Side-chain swaps in a nanobody against a Pseudoalteromonas FHA domain-containing protein

The target was an FHA domain-containing protein from Pseudoalteromonas.

Target sequence: MAHLLLAQTNDHILLKPLHRFGRAQDEVDTQVFGIEISRHHAVIVWTGEQWMLKDISKNGVFVNQVKISPEVDTVLSLGDVITFSDLHPHSFVVSSLAPPKQSG

Starting nanobody, numbered sequentially along the chain: EVQLLESGGGLVQPGGSLRLSCAASGFDFDNVNDSWVRQAPGKGPEWVSGIVGRPGATYYADSVQGRFTISRDNSKNTLYLQMNSLRAEDTAVYYCARRPSRYDINGTTRTSDTSRGQGTLVTVSS

Backbone model:
């Protein structure tokens, strides 16, 4: 199972194969609070081979304190730290990247 | 070619301490995310701890929080893991991992997700 660790609370967020993040509670899988957070801010997706992060926000997504490009998907690696804005107080650590279980 | 060398493992009793080191050669430790990952026999890799940015924010897996301390000495090009209050479940081969300061663009695959060296074995046993 792939999951993120919310560093400030030690909560684990289990990743769905298509996992949406943003401020719009009933339109995302994990709500992220903050005035700088877009209603639909980011998506983490299992491609069949890798976990990828896509920035669809107004104010950016940061991995390891570096803003990622919204034009392309970013391959996630174990231990990457995601923040959903430059000043966001919560850090999401990629603590597991196990593939989703799937029957052929 | 970049080389990473982990050291400092050994046999220790429960409750004991060890300090692991990861020395880099062939490049500087100027990456934004340096991490420790461990792999117990028959299991997949488990992220243990990471240090991100400058001067460095530290992060820990639940299983090691409060017992392990990651640190980095950029003048010596070395990453450390101080492990206290060791338990049997900490038994594993420990590897260091390095991430560059920028992420791949346009689908370019990042460098290896595993350590470059052999790792260093930590055995916690009575």
């Amino acid at each position: 199972m792939a999951h993120l660790l919310l560093a400030q609370t030690n909560d684990h967020i289990l990743l769905k194969p298509l996992h949406r993040f943003g401020r719009a509670q009933d339109e995302v899988d994990t709500q992220v609070f903050g005035i700088e957070i877009s209603r639909h801010h980011a998506v983490i997706v299992w491609t069949g081979e890798q976990w990828m992060l896509k920035d669809i926000s107004k104010n950016g997504v940061f991995v390891n304190q570096v803003k990622i490009s919204p034009e392309v998907d970013t391959v996630l690696s174990l231990g990457d730290v995601i923040t959903f804005s430059d000043l966001h107080p919560h850090s999401f650590v990629v603590s597991s990247l196990a593939p989703p279980k799937q029957s052929g | 070619e970049v080389q990473l060398l982990e050291s400092g493992g050994g046999l220790v009793q429960p409750g004991g301490s060890l300090r692991l080191s990861c020395a880099a050669s062939g490049f500087d430790f100027d990456n934004v995310n340096d991490s420790w990952v461990r792999q117990a026999p028959g299991k997949g890799p488990e992220w243990v701890s990471g240090i991100v940015g400058r001067p460095g924010a530290t992060y820990y897996a639940d299983s090691v929080q409060g017992r392990f301390t990651i640190s980095r000495d950029n003048s010596k090009n070395t990453l450390y893991l101080q492990m206290n209050s060791l338990r049997a479940e900490d038994t594993a081969v420990y590897y260091c991992a390095r991430r560059p300061s920028r992420y791949d663009i346009n689908g370019t695959t990042r460098t290896s997700d595993t350590s470059r060296g052999q790792g260093t074995l930590v055995t916690v046993s009575s």

All structures and binding effects described here were predicted by computation, not measured in a laboratory.

The first mutant changed serine 35 to asparagine in the binder's CDR1, where the serine had no lasting contact with the target. Predicted binding was stronger, and the mutant became the parent sequence. Asn35 only grazed target Leu78 and Gly79, so its longer side chain may have helped by filling a little empty space.

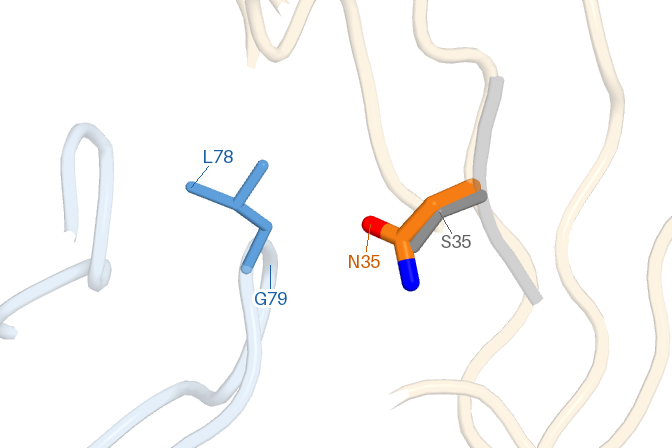
Serine 35 to asparagine near target Leu78 and Gly79, with the old side chain gray, the new one orange and target residues blue. Each close-up shows one of several predicted models, with close polar atoms joined by dashes; only those that persist from model to model count as bonds in the text.

In CDR3, serine 101 to proline replaced another residue without a steady target partner. The swap was predicted to be severely damaging and was dropped. No reliable binding arrangement emerged, perhaps because proline's ring restricted the loop's backbone.

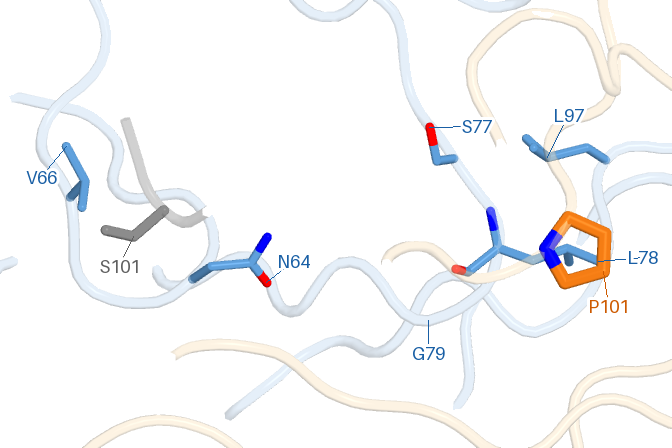
Serine 101 to proline, overlaid on the parent's pose, near target Asn64, Val66 and Ser77.

The next mutant combined asparagine 31 to proline in CDR1 with threonine 111 to leucine in CDR3. Neither old residue touched the target consistently. The modelled interaction got stronger, and both swaps were carried forward. Leu111 rested against target Val63 and binder Asn35 settled onto target Gly79, while Pro31 found no regular partner. The new hydrophobic contact was a plausible cause, but neither swap was tested alone.

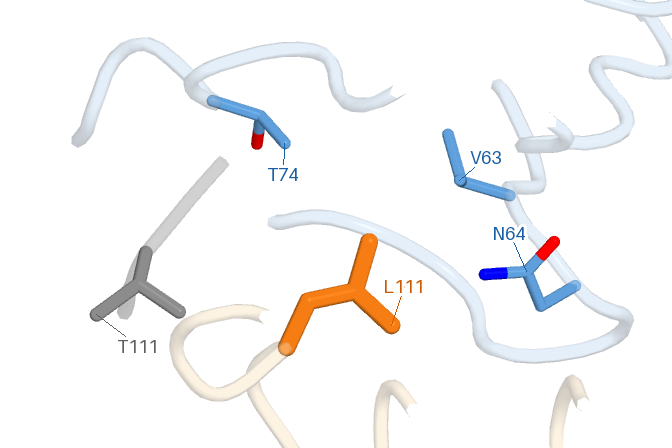
Threonine 111 to leucine near target Val63, Asn64 and Thr74, with the parent overlaid on the new pose.

Asparagine 33 to tryptophan altered a CDR1 residue that lay against target Asn64 and hydrogen-bonded to both it and the backbone of target Gly79. Predicted binding was much weaker, so Asn33 stayed. Tryptophan still leaned on Asn64 but formed neither bond, suggesting that bulk could not replace a well-placed amide.

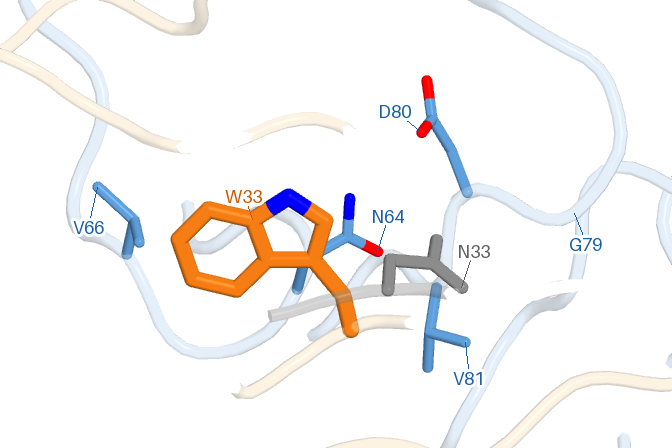
Asparagine 33 to tryptophan near target Asn64, Gly79 and Asp80.

In CDR2, valine 52 to isoleucine enlarged a side chain touching target Asn64, Gln65 and Val81. The swap was predicted to be tolerated, with essentially no change, and the parent sequence kept valine. Isoleucine met the same residues, so its extra carbon apparently added little.

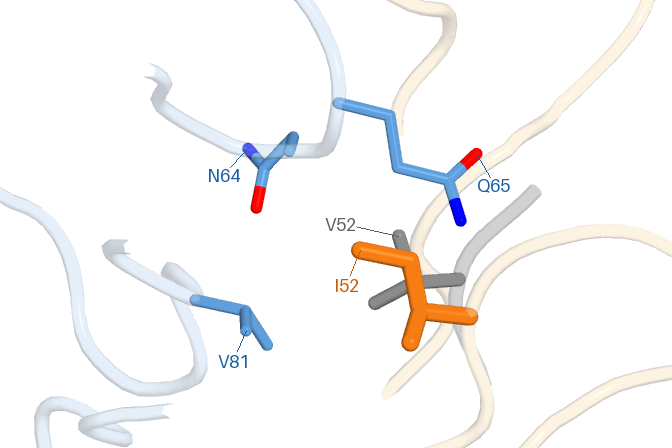
Valine 52 to isoleucine near target Asn64, Gln65 and Val81.

Tyrosine 59 to histidine in CDR2 was paired with arginine 99 to alanine in CDR3. Tyr59 had covered target Ala7, Val81, Ser91 and Val93. Arg99 had lain against target Ser77 and Asp80, forming a salt bridge with Asp80 and a hydrogen bond to the backbone of target Val75. The mutant was far inferior by the score and was discarded. It could not be placed confidently on the target, which might have reflected the smaller ring, the lost charge or both.

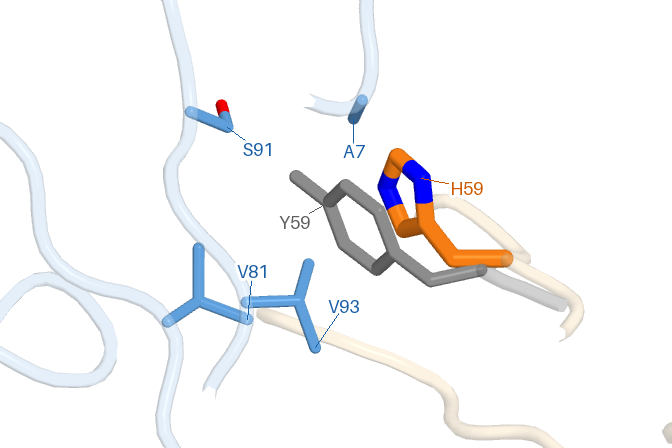
Tyrosine 59 to histidine, overlaid on the parent's pose, near target Ala7, Val81, Ser91 and Val93.

Within CDR3, arginine 99 to tryptophan came with arginine 110 to threonine. Arg99 held the salt bridge to target Asp80, whereas Arg110 had no persistent contact. The modelled interaction got much weaker, and both arginines were retained. The mutant's position was uncertain. Tryptophan's inability to form a salt bridge was a likely factor, although the other swap may have contributed.

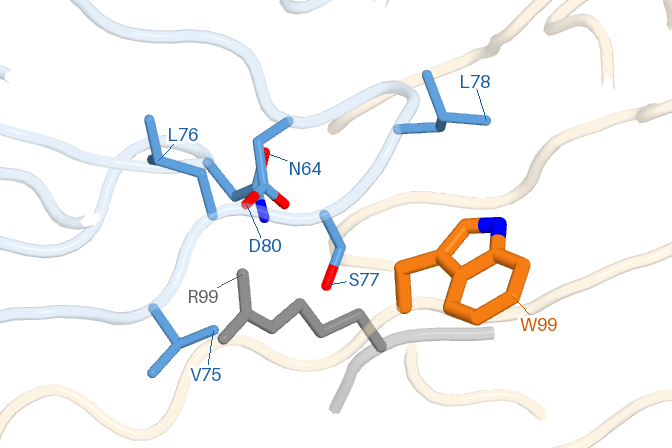
Arginine 99 to tryptophan near target Val75, Ser77 and Asp80.

Another mutant joined tyrosine 59 to tryptophan with arginine 99 to tyrosine, changing the residues that faced target Val93 and Asp80, respectively. The pair was predicted to be highly damaging and was not kept. With no dependable structure, crowding by tryptophan and loss of the salt bridge both remained possible explanations.

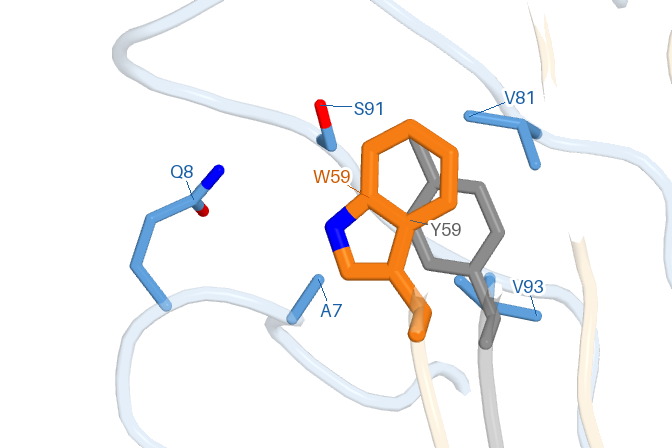
Tyrosine 59 to tryptophan near target Ala7, Gln8, Val81, Ser91 and Val93.

Tyrosine 59 to leucine, made alone, removed the ring covering target Ala7, Val81, Ser91 and Val93. Predicted binding was far weaker, and tyrosine remained. Leucine reached only Ala7 and Val93, and the binder shifted, separating its Val52 from target Asn64 and Gln65 and loosening its Arg99 from target Ser77. This mostly nonpolar patch seemed to need the reach and flat face of tyrosine.

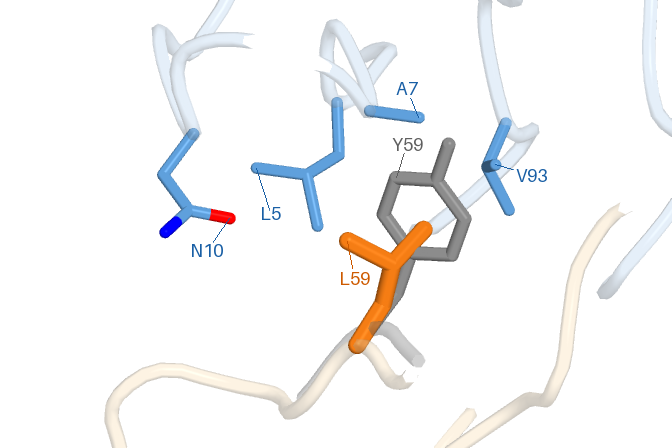
Tyrosine 59 to leucine near target Leu5, Ala7, Asn10 and Val93, with the parent overlaid on the new pose.

Threonine 109 to lysine changed a CDR3 residue resting on target Val66. This mutant was superior by the score and became the parent sequence. Lys109 also lay on Val66, while binder Arg99 lost its packing against target Ser77. The contacts did not explain the gain.

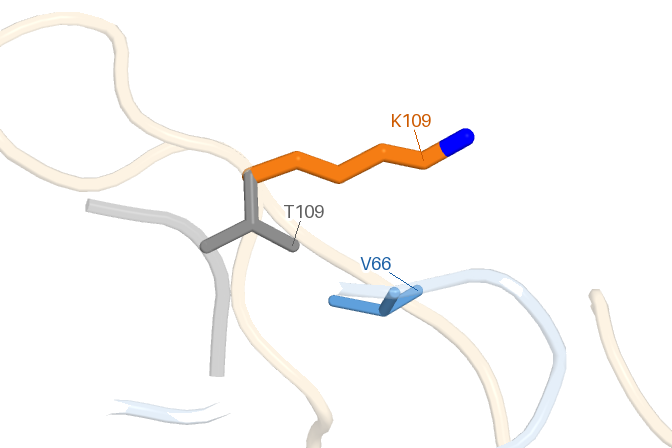
Threonine 109 to lysine beside target Val66.

Arginine 99 to tyrosine was then made alone, replacing the binder's link to target Asp80 and the Val75 backbone. The modelled interaction got far weaker, and the swap was rejected. No trustworthy pose was found, consistent with a neutral ring being a poor substitute for a positive group beside aspartate.

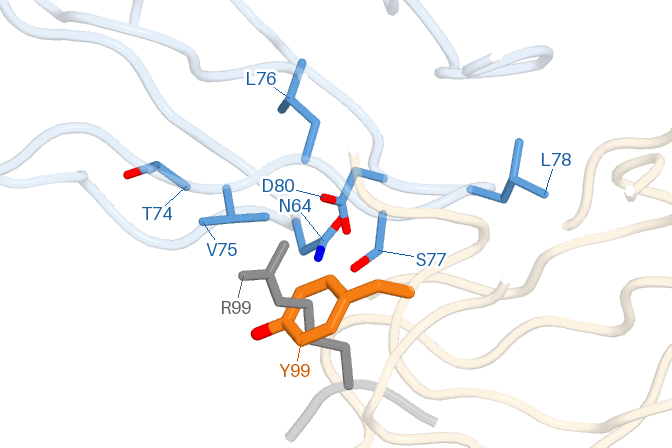
Arginine 99 to tyrosine, overlaid on the parent's pose, near target Val75, Ser77 and Asp80.

Glycine 53 to alanine added a methyl group where CDR2 just brushed target Gln65. It was predicted to be very damaging, so glycine stayed. Ala53 had no stable target contact, although binder Val32 now met target Asn64. These small changes hardly accounted for the loss; the loop may have needed a backbone shape that glycine adopts more easily.

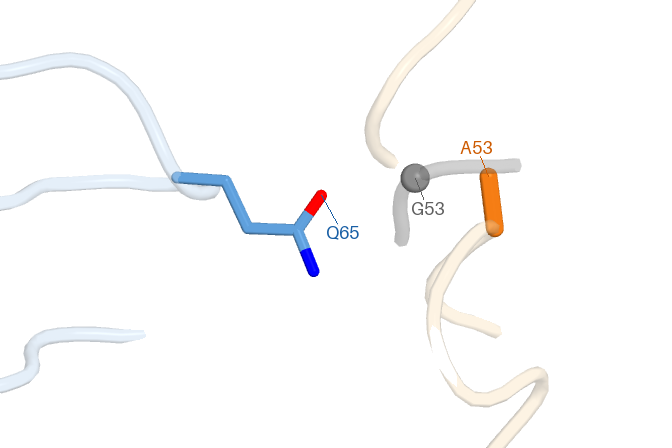
Glycine 53 to alanine beside target Gln65.

Arginine 99 to alanine was next combined with leucine 111 to methionine. Arg99 had engaged target Val75 and Asp80, and Leu111 had touched target Val63 and Val66. Predicted binding was much weaker, and neither swap was kept. The binder moved, leaving Ala99 without a steady partner and Met111 against target Ser77. Binder Asn35, Lys109 and Thr114 lost their respective contacts with target Gly79, Val66 and Ser77. Removing the salt bridge may have unmoored CDR3, though methionine's share could not be separated.

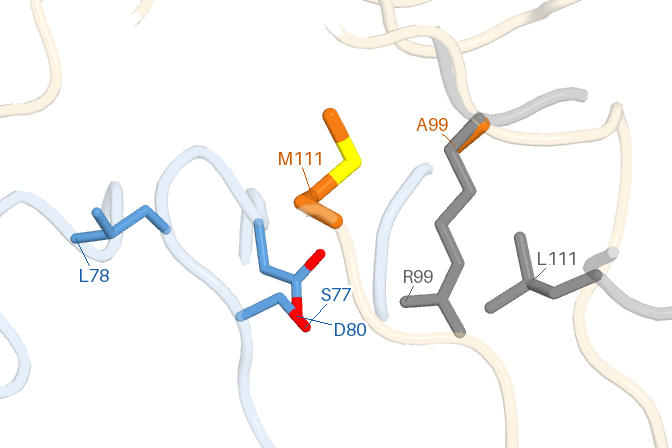
Leucine 111 to methionine and arginine 99 to alanine near target Ser77, Leu78 and Asp80, with the parent overlaid on the new pose.

Asparagine 35 to serine restored the starting residue at a position now resting on target Gly79. The mutant was inferior by the score, and Asn35 was retained. Serine only skimmed target Leu78 and Gly79, suggesting that it was too short for a snug fit.

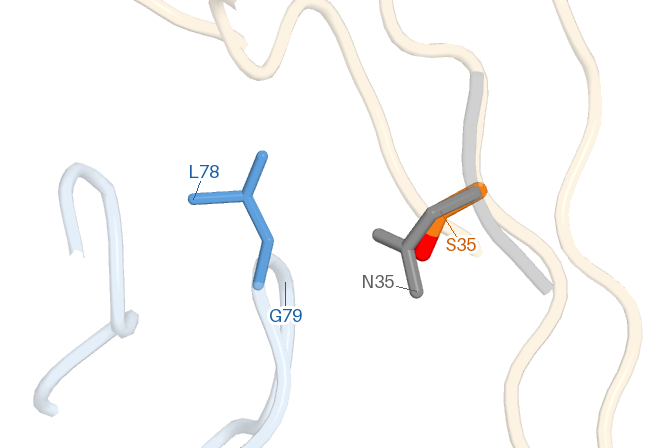
Asparagine 35 to serine near target Leu78 and Gly79.

Leucine 111 to isoleucine moved the branch point of the side chain lying on target Val63 and Val66. The swap was predicted to be advantageous and entered the parent sequence. Ile111 kept those partners and added target Thr74. Binder Pro31 now met target Gln65 and Val66, while binder Val52 left target Val81. Branching nearer the backbone probably suited this nonpolar surface better.

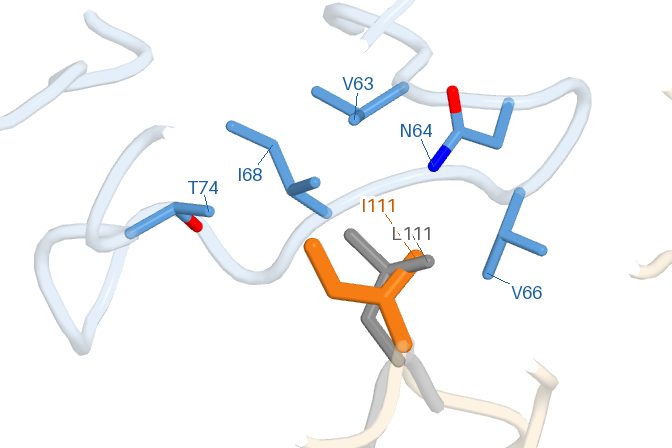
Leucine 111 to isoleucine near target Val63, Val66 and Thr74.

Asparagine 35 to arginine put a long, charged side chain where the amide had touched target Gly79. The modelled interaction got weaker, and the parent sequence was unchanged. Arg35 nevertheless lay against target Leu78 and Gly79, hydrogen-bonded to Ser77 and the Leu78 backbone, and formed a salt bridge with Asp80. Meanwhile, binder Arg99 lost its hydrogen bond to target Ser77, and binder Pro31 left target Gln65 and Val66. The arginines may have competed for the same stretch of target.

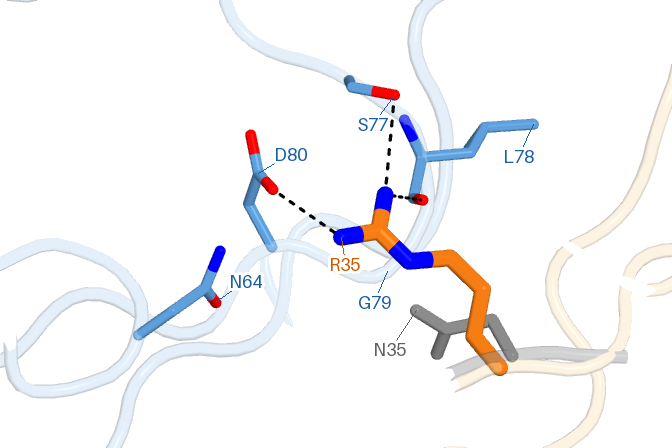
Asparagine 35 to arginine near target Ser77, Leu78, Gly79 and Asp80.

Arginine 99 to valine shortened the residue that hydrogen-bonded to target Val75 and Ser77 and paired with target Asp80. This mutant was far inferior by the score and was set aside. Valine made only glancing contact with target Asn64, Ser77, Leu78 and Asp80. The binder shifted, and its Pro31 and Asn35 lost their packing, although its Val52 regained target Val81. Valine presumably lacked both the length and the charge required.

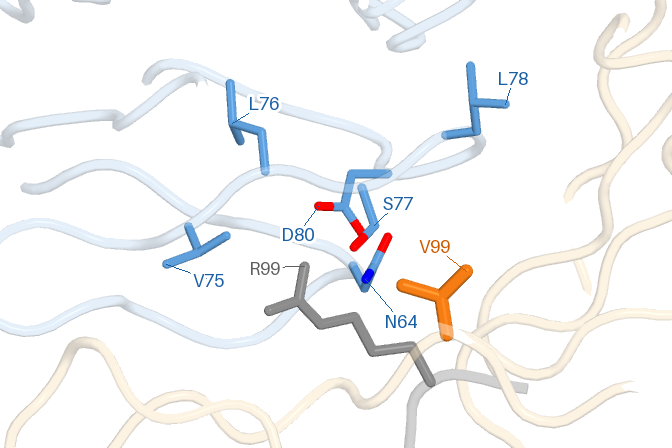
Arginine 99 to valine near target Asn64, Ser77, Leu78 and Asp80.

Arginine 99 to histidine placed a polar ring in the same network of target Val75, Ser77 and Asp80. Predicted binding was far weaker, so arginine stayed. Histidine scarcely reached target Ser77, Leu78 and Asp80. As the binder moved, its Pro31, Lys109 and Ile111 parted from target Gln65, Val66 and Val63, respectively. Being shorter and mostly uncharged at neutral pH, histidine probably could not sustain the network.

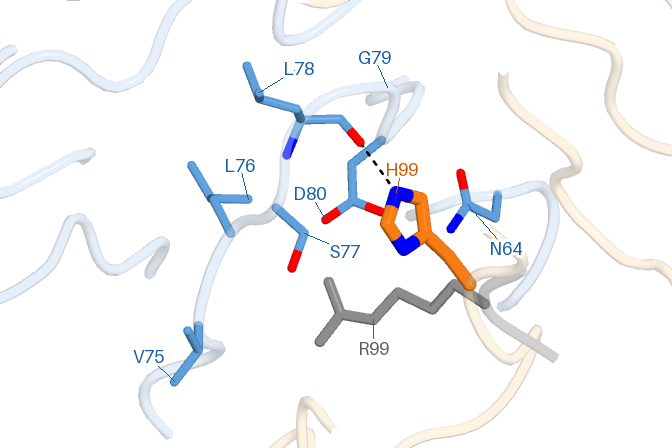
Arginine 99 to histidine near target Val75, Ser77, Leu78 and Asp80.

The best design overall was the mutant that introduced Ile111. It differed from the start by Pro31, Asn35, Lys109 and Ile111, and its predicted binding was far stronger, with a confidently modelled interface.

Final sequence: EVQLLESGGGLVQPGGSLRLSCAASGFDFDPVNDNWVRQAPGKGPEWVSGIVGRPGATYYADSVQGRFTISRDNSKNTLYLQMNSLRAEDTAVYYCARRPSRYDINGTKRISDTSRGQGTLVTVSS

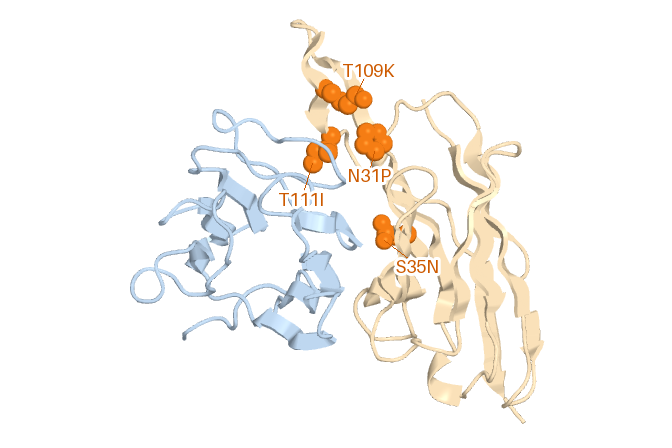
The whole final complex, with the target pale blue, the binder pale orange and side chains that differ from the start as orange spheres.

The predictions favored a binder that met the target's Ser77 to Asp80 stretch with well-fitted polar groups. Binder position 99 called for arginine, long and positive, to pair with target Asp80. Asparagine suited position 33, where it hydrogen-bonded to target Asn64 and Gly79, and position 35, where it outperformed both a shorter and a longer residue. Around this center, the models preferred binder Tyr59 over target Ala7, Val81, Ser91 and Val93, binder Ile111 on target Val63, Val66 and Thr74, and lysine over threonine at binder position 109. Either valine or isoleucine served at position 52. The binder's framework residues Val37, Pro45 and Trp47 gathered around target Leu78, but were never varied.

The predictions argued against neutral replacements for binder Arg99, leucine at position 59, tryptophan at 33 and another arginine at 35. They also disfavored alanine at 53 and proline at 101, where the original residues hardly met the target but may have let the loops take their binding shape.